A glutamate projects from one helix of the FAD assembly factor SdhE, from Alcanivoracaceae, its charge lying close to an exposed valine. This meeting of polar and greasy surface marks the site that our nanobody is designed to cover. All structures and changes in binding described here are a model's predictions, not experimental observations.

Target: MSLADLKRRYRWQCRRGASEVEVVLYGYLDHHFEQDSEANRALFPKLLECADVDMLEWFTARSEPQDLELRAYVRHILGLVSTPS

Starting nanobody: QVQLVESGGGVVQPGRSLRLSCAASGSISSILLIGWYRQAPGKQRELVASIIIGNGETNYADSVKGRFTISRDNSKNTMYLQMNSLKPEDTAVYYCYASLLIRNSDGLNVLTSYWGQGTQVTVSS

Here is the predicted structure of the unmutated complex.
Amino acid sequence: MSLADLKRRYRWQCRRGASEVEVVLYGYLDHHFEQDSEANRALFPKLLECADVDMLEWFTARSEPQDLELRAYVRHILGLVSTPS
Amino acid sequence: QVQLVESGGGVVQPGRSLRLSCAASGSISSILLIGWYRQAPGKQRELVASIIIGNGETNYADSVKGRFTISRDNSKNTMYLQMNSLKPEDTAVYYCYASLLIRNSDGLNVLTSYWGQGTQVTVSS
């Protein structure tokens, strides 16, 4: 499966009905996912399995992921999305 | 810093239309997400419609799908909510909001929302 095909599949999974979560997920997926490392790209489906309420807390800094790898990935994503591309 | 100013609220009969406007100023190039919430008396504030600036993806509350349309005029830094086929249940204060990532004092990017003062929409006969 090509990277473009995988990106299209994940894009459907970014549709959550929670706009604040979606803006971050779409921002990363649409503009940064393909250029990211293979290791980071492998974490995206793990992030997509998380609850919207948890992700909203993480993106607004009300809490952080317990998993240290996911915590670093969330910080990485937020750094990327805030930069216009 | 983003400042948001709503206009277009009023009193209308059921079945009629209104168009709300939200003018944005300040750090508007940094806005990632903009939209409308509403709050009816005794209820929690709820999402009505939103648009992601970078890709144009929209979200609508189920209760307004097919009746309300969010749109933007980039040349005027203004967002609109076209509200058709209004119902008494649409009576609420409508708030414009915008979200962007703000770097906090710890160097972390945080999704942060700014709100307008609100505009009253009343739908009654």

Numbering runs sequentially along each chain, without an antibody scheme. Replacements are always in the binder, and each variant is compared with the incumbent, the best design so far.

We begin with Leu111Arg. This CDR3 leucine rests against the target's Glu20, Val23 and Phe59, and forms a backbone hydrogen bond with Phe59. The variant is predicted to bind far less tightly than the starting design. The model cannot place it reliably, probably because a long, charged side chain suits this largely nonpolar spot poorly, even with Glu20 nearby.

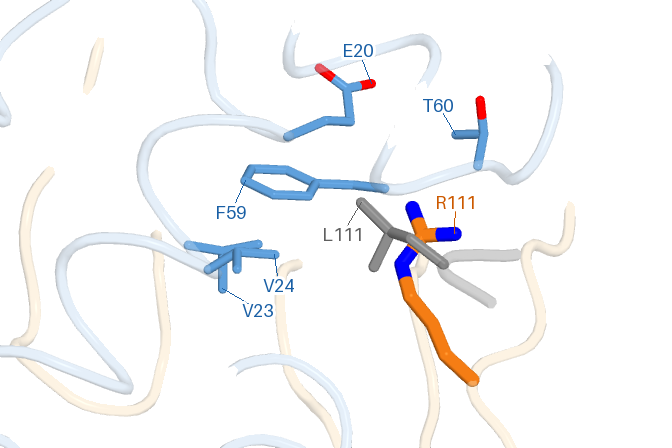
Leu111Arg, laid onto the earlier pose near Glu20, Val23 and Phe59, with the old side chain gray, the new one orange and target residues blue. The close-ups each come from a single predicted structure, whose polar contacts are dashed; the text follows the consensus of the predictions, so the two can differ.

Ile52Leu alters a CDR2 residue that lies against the target's Glu22, Val23 and Tyr26. The modelled hold becomes much looser, and no dependable pose emerges. The two side chains are isomers, so the position of the branch seems to matter, beyond greasiness alone.

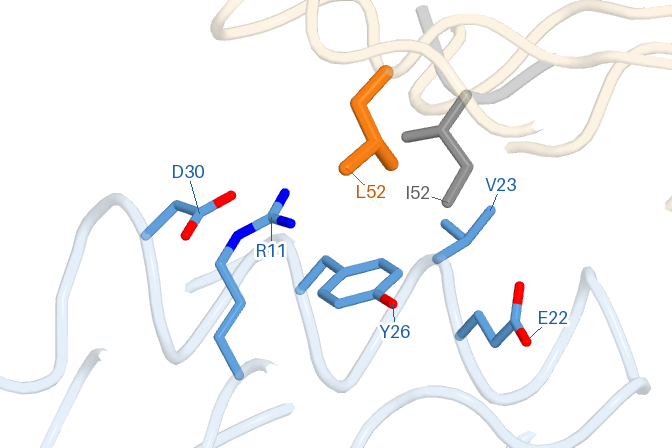
Ile52Leu with the target's Glu22, Val23 and Tyr26.

Ser30Lys changes a CDR1 serine that has no stable contact with the target. The replacement boosts predicted binding, and this variant becomes the incumbent. Lysine makes no lasting contact either, so the contacts do not explain the gain.

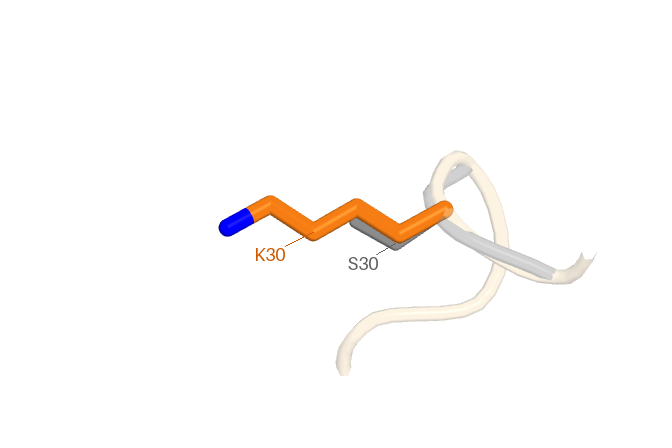
Ser30Lys, with no target residue close enough to draw.

Glu57Asp and Val110His come together. Glu57, in CDR2, forms salt bridges with the target's Arg11 and Arg15 and leans on Tyr26, while Val110, in CDR3, touches Thr60 and Ala61. The computed effect is strongly detrimental, leaving the pose uncertain. Aspartate has less reach and histidine is bulkier and more polar than valine, but we cannot apportion the blame.

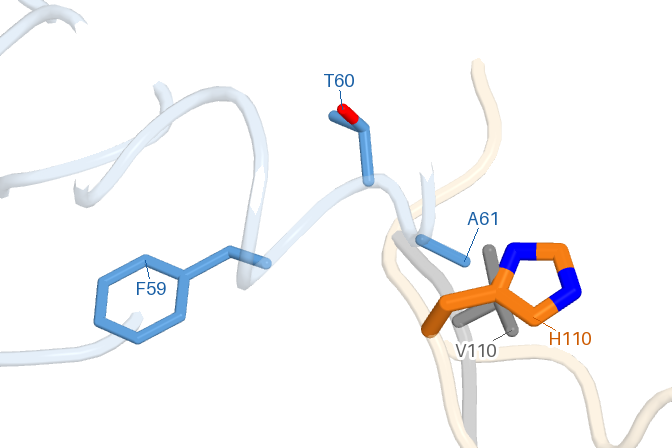
Val110His beside the target's Phe59, Thr60 and Ala61.

Leu32Phe enlarges a CDR1 residue that only grazes the target's Val23 and Val81. This variant is expected to bind far less tightly than the incumbent, and it finds no convincing placement. Light contact need not mean spare room: the ring may crowd the target or distort its own loop.

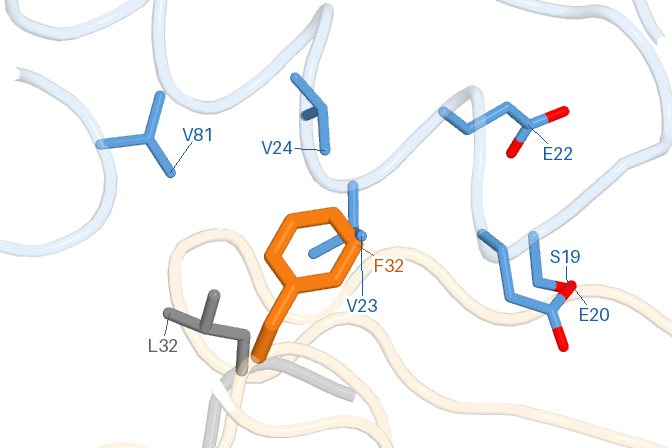
Leu32Phe, laid onto the earlier pose near the target's Val23 and Val81.

Ile52Trp returns to the isoleucine against the target's Glu22, Val23 and Tyr26. The predicted grip is much looser, with no trustworthy pose. An indole is probably too large here, consistent with the sensitivity to shape that leucine suggests.

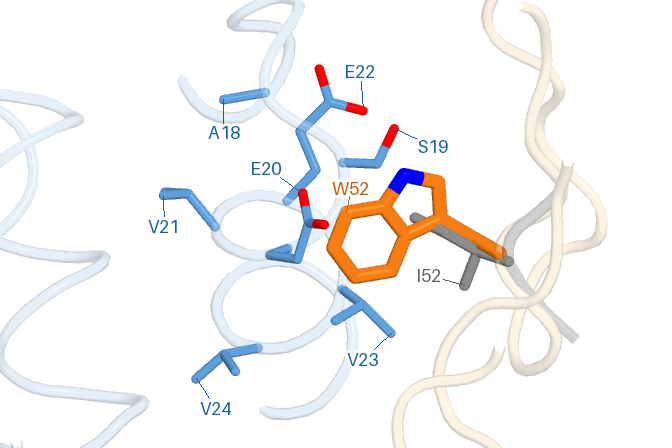
Ile52Trp, laid onto the earlier pose along the target's Ala18 to Val24.

Ile52Gly with Thr58Ala removes that same side chain and trims a CDR2 threonine whose backbone hydrogen-bonds to the target's Arg15. The pair severely impairs modelled binding, and the complex has no settled arrangement. Alanine can still make a backbone bond, so lost packing at position 52 is the likelier cause, though neither replacement is tested alone.

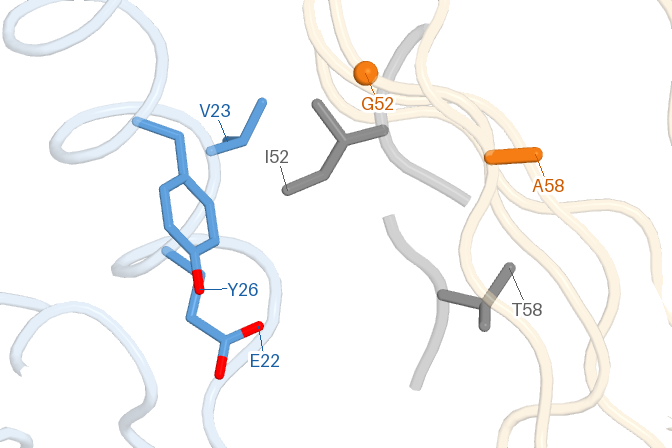
Ile52Gly and Thr58Ala, with the target's Glu22, Val23 and Tyr26.

Glu57Leu replaces the glutamate that pairs with the target's Arg11 and Arg15 and touches Tyr26. The predicted effect is favorable, and the variant takes over as incumbent, keeping Lys30. Leucine gives up both salt bridges but still sits against Tyr26. Exposed salt bridges often barely repay the cost of shedding water, so a nonpolar contact with the ring may be worth more.

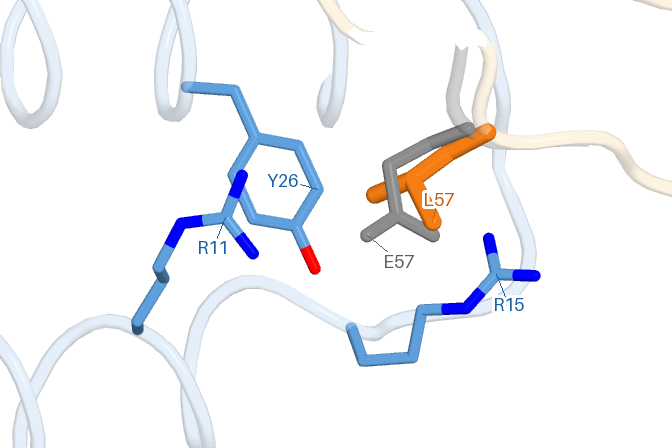
Glu57Leu with the target's Arg11, Arg15 and Tyr26.

Leu111Tyr revisits the leucine beside the target's Glu20, Val23 and Phe59. The variant is computed to bind far less tightly than the incumbent and cannot be positioned with confidence. Like arginine, tyrosine is larger and more polar than leucine, which suggests a snug, greasy space.

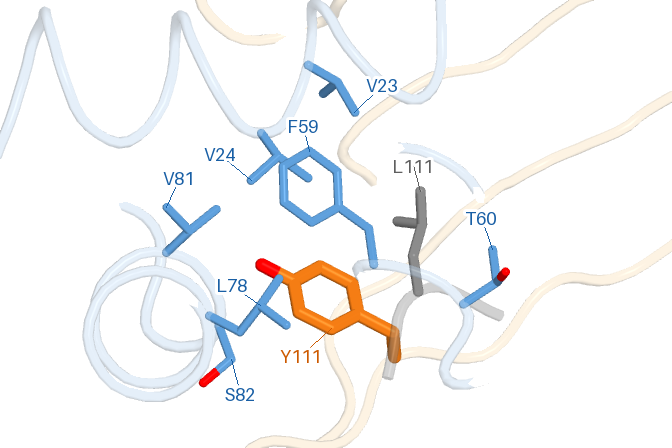
Leu111Tyr, laid onto the earlier pose near the target's Val23, Val24, Phe59 and Thr60.

Leu101Asp changes a CDR3 leucine nestled against the target's Leu78, Val81 and Ser82. The expected hold is much looser, and no reliable pose remains. Aspartate presumably sacrifices hydrophobic contact while pressing a charge against a patch with nothing to balance it.

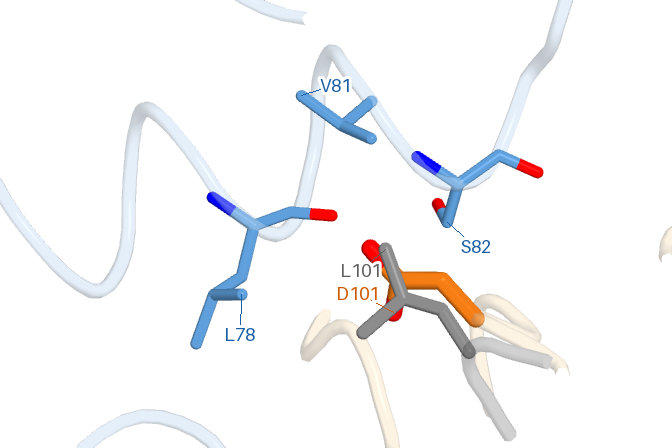
Leu101Asp, laid onto the earlier pose beside the target's Leu78, Val81 and Ser82.

Tyr97Ile replaces a tyrosine at the base of CDR3 that just brushes the target's Ser19 and Glu20. Predicted binding is essentially unaltered, and the incumbent stays. Isoleucine makes no persistent contact, so the ring's light touch appears dispensable.

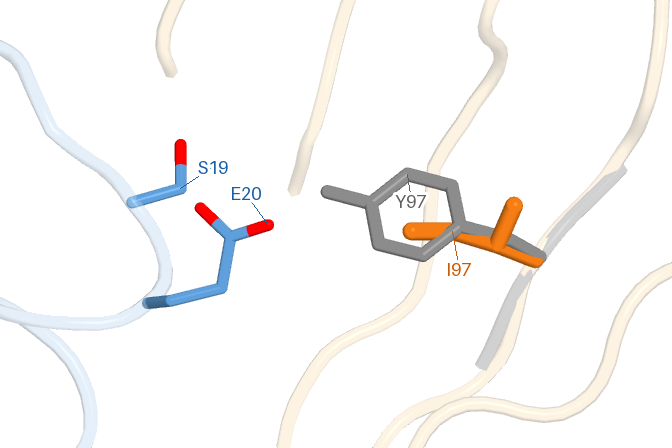
Tyr97Ile near the target's Ser19 and Glu20.

Lys30Arg and Tyr97Thr combine changes at the lysine with no stable target contact and the tyrosine skimming Ser19 and Glu20. Their modelled effect is favorable, and both enter the new incumbent alongside Leu57. Arg30 just reaches the target's Ser82, while Thr97 holds no regular contact. So little contact hardly explains the gain, and neither replacement can take the credit alone.

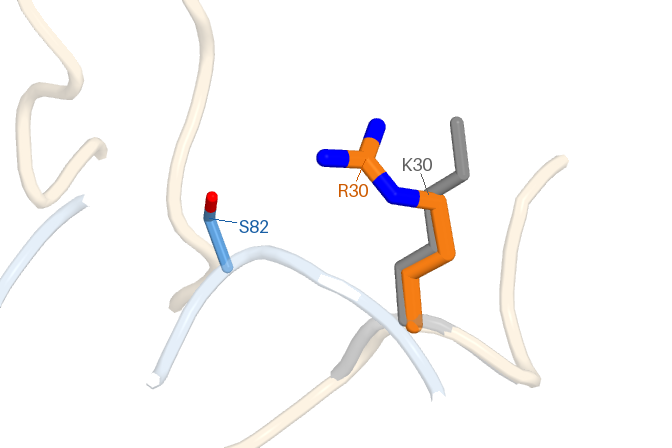
Lys30Arg near the target's Ser82.

Arg30Ile and Leu33Arg both fall in CDR1, where Arg30 grazes the target's Ser82 and Leu33 covers Ser19, Glu20 and Val23. The variant is predicted to bind far less tightly than the incumbent, without a credible pose. Forcing arginine into a closely packed position is the more plausible culprit, but the loss of Arg30 could contribute.

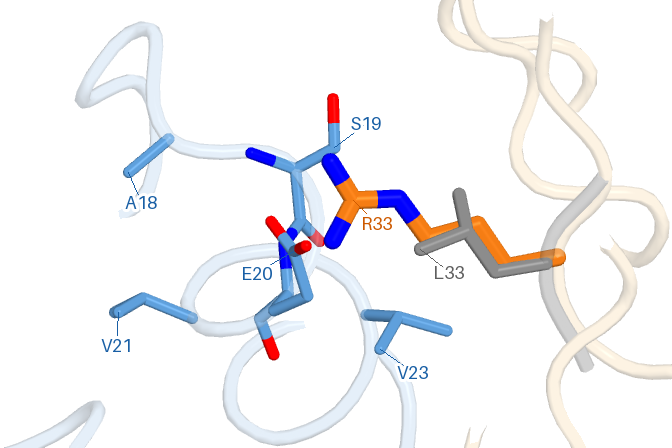
Leu33Arg, laid onto the earlier pose near the target's Ser19, Glu20 and Val23.

Ile52Val and Leu111Ile are both chemically conservative. In the incumbent, Ile52 touches the target's Glu22 and Val23, while Leu111 touches Glu20 and Val23 and keeps its backbone bond to Phe59. The computed hold is much looser. Val52 retains only Val23, whereas Ile111 keeps the leucine's contacts and adds Val24 and Thr60. Elsewhere, the binder's Leu32 settles against Val23 and its Leu108 against Leu78, and its Asn109 trades packing on Leu78 for a backbone hydrogen bond. New contacts need not mean a better fit, though either replacement could be responsible.

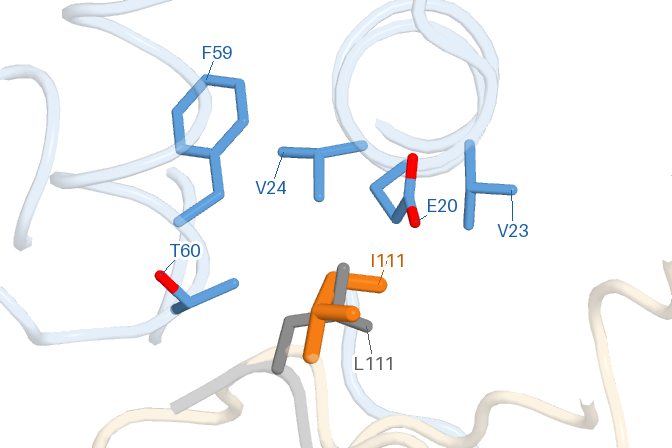
Leu111Ile with the target's Glu20, Val23, Val24, Phe59 and Thr60.

Asn59Leu replaces a CDR2 asparagine that, in the incumbent, hydrogen-bonds to the target's Arg15, Ser19 and Glu22 and lies against Gly17. The change sharply impairs predicted binding. Leucine merely rests on Ser19, and the binder's Thr58 loses its backbone bond to Arg15, although Ile52 regains the target's Tyr26. The amide, able both to donate and to accept hydrogen bonds, seems to hold together a network that leucine cannot.

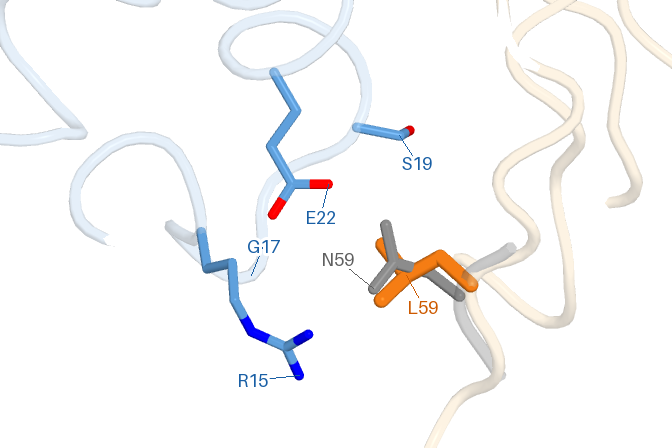
Asn59Leu among the target's Arg15, Gly17, Ser19 and Glu22.

Val110Arg changes the valine lying on the target's Thr60 and Ala61. The expected effect is detrimental, so the incumbent stands. Arginine touches the same residues but gains no salt bridge, and its charge and flexibility probably add cost without return.

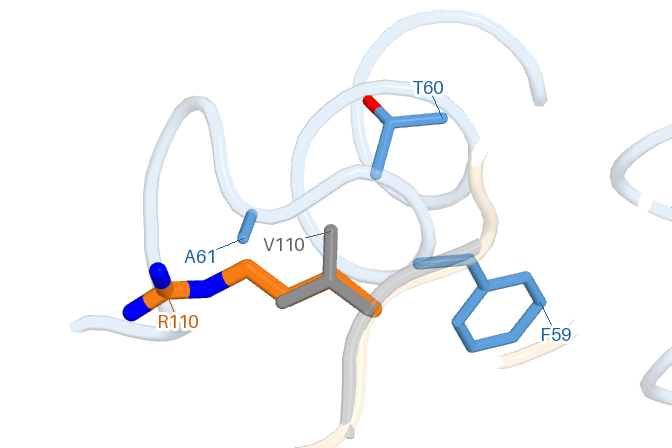
Val110Arg beside the target's Phe59, Thr60 and Ala61.

The best design overall carries Ser30Arg, Glu57Leu and Tyr97Thr. It is predicted to bind far better than the start, with a confidently modelled interface.

Final nanobody: QVQLVESGGGVVQPGRSLRLSCAASGSISRILLIGWYRQAPGKQRELVASIIIGNGLTNYADSVKGRFTISRDNSKNTMYLQMNSLKPEDTAVYYCTASLLIRNSDGLNVLTSYWGQGTQVTVSS

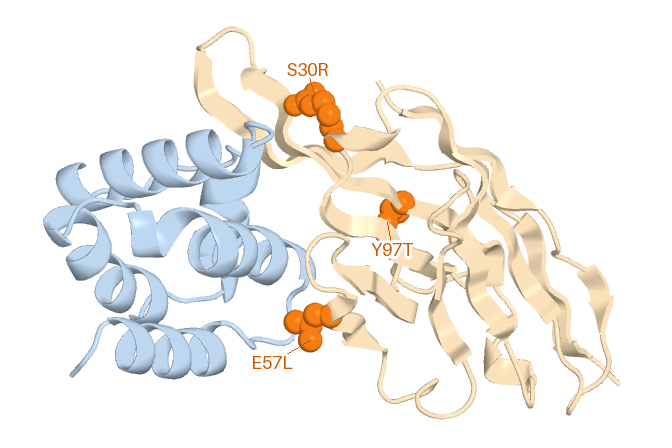
The final complex, with the target pale blue, the binder pale orange and side chains that differ from the start as orange spheres.

For this target, the predictions favor closely fitted aliphatic side chains around Val23, supplied by the binder's Leu33, Ile52 and Leu111. They also favor Leu101 against the target's Leu78 and Val81, compact Val110 over Thr60 and Ala61, and leucine rather than glutamate at position 57, beside Tyr26. The polar anchor is the binder's Asn59, bonding to Arg15, Ser19 and Glu22. The final model also retains hydrogen bonds from the binder's Tyr37, Ser50 and Asn109 to the target's Glu20, Ser19 and Ser82, respectively, though these positions go untested.

Binder positions 30 and 97 have more latitude, with a basic residue at 30 appearing helpful for reasons that remain unclear. The predictions argue against charges in the nonpolar contacts, aromatic rings at 32, 52 or 111, even modest reshaping of Ile52, and trading the amide of Asn59 for a greasy side chain.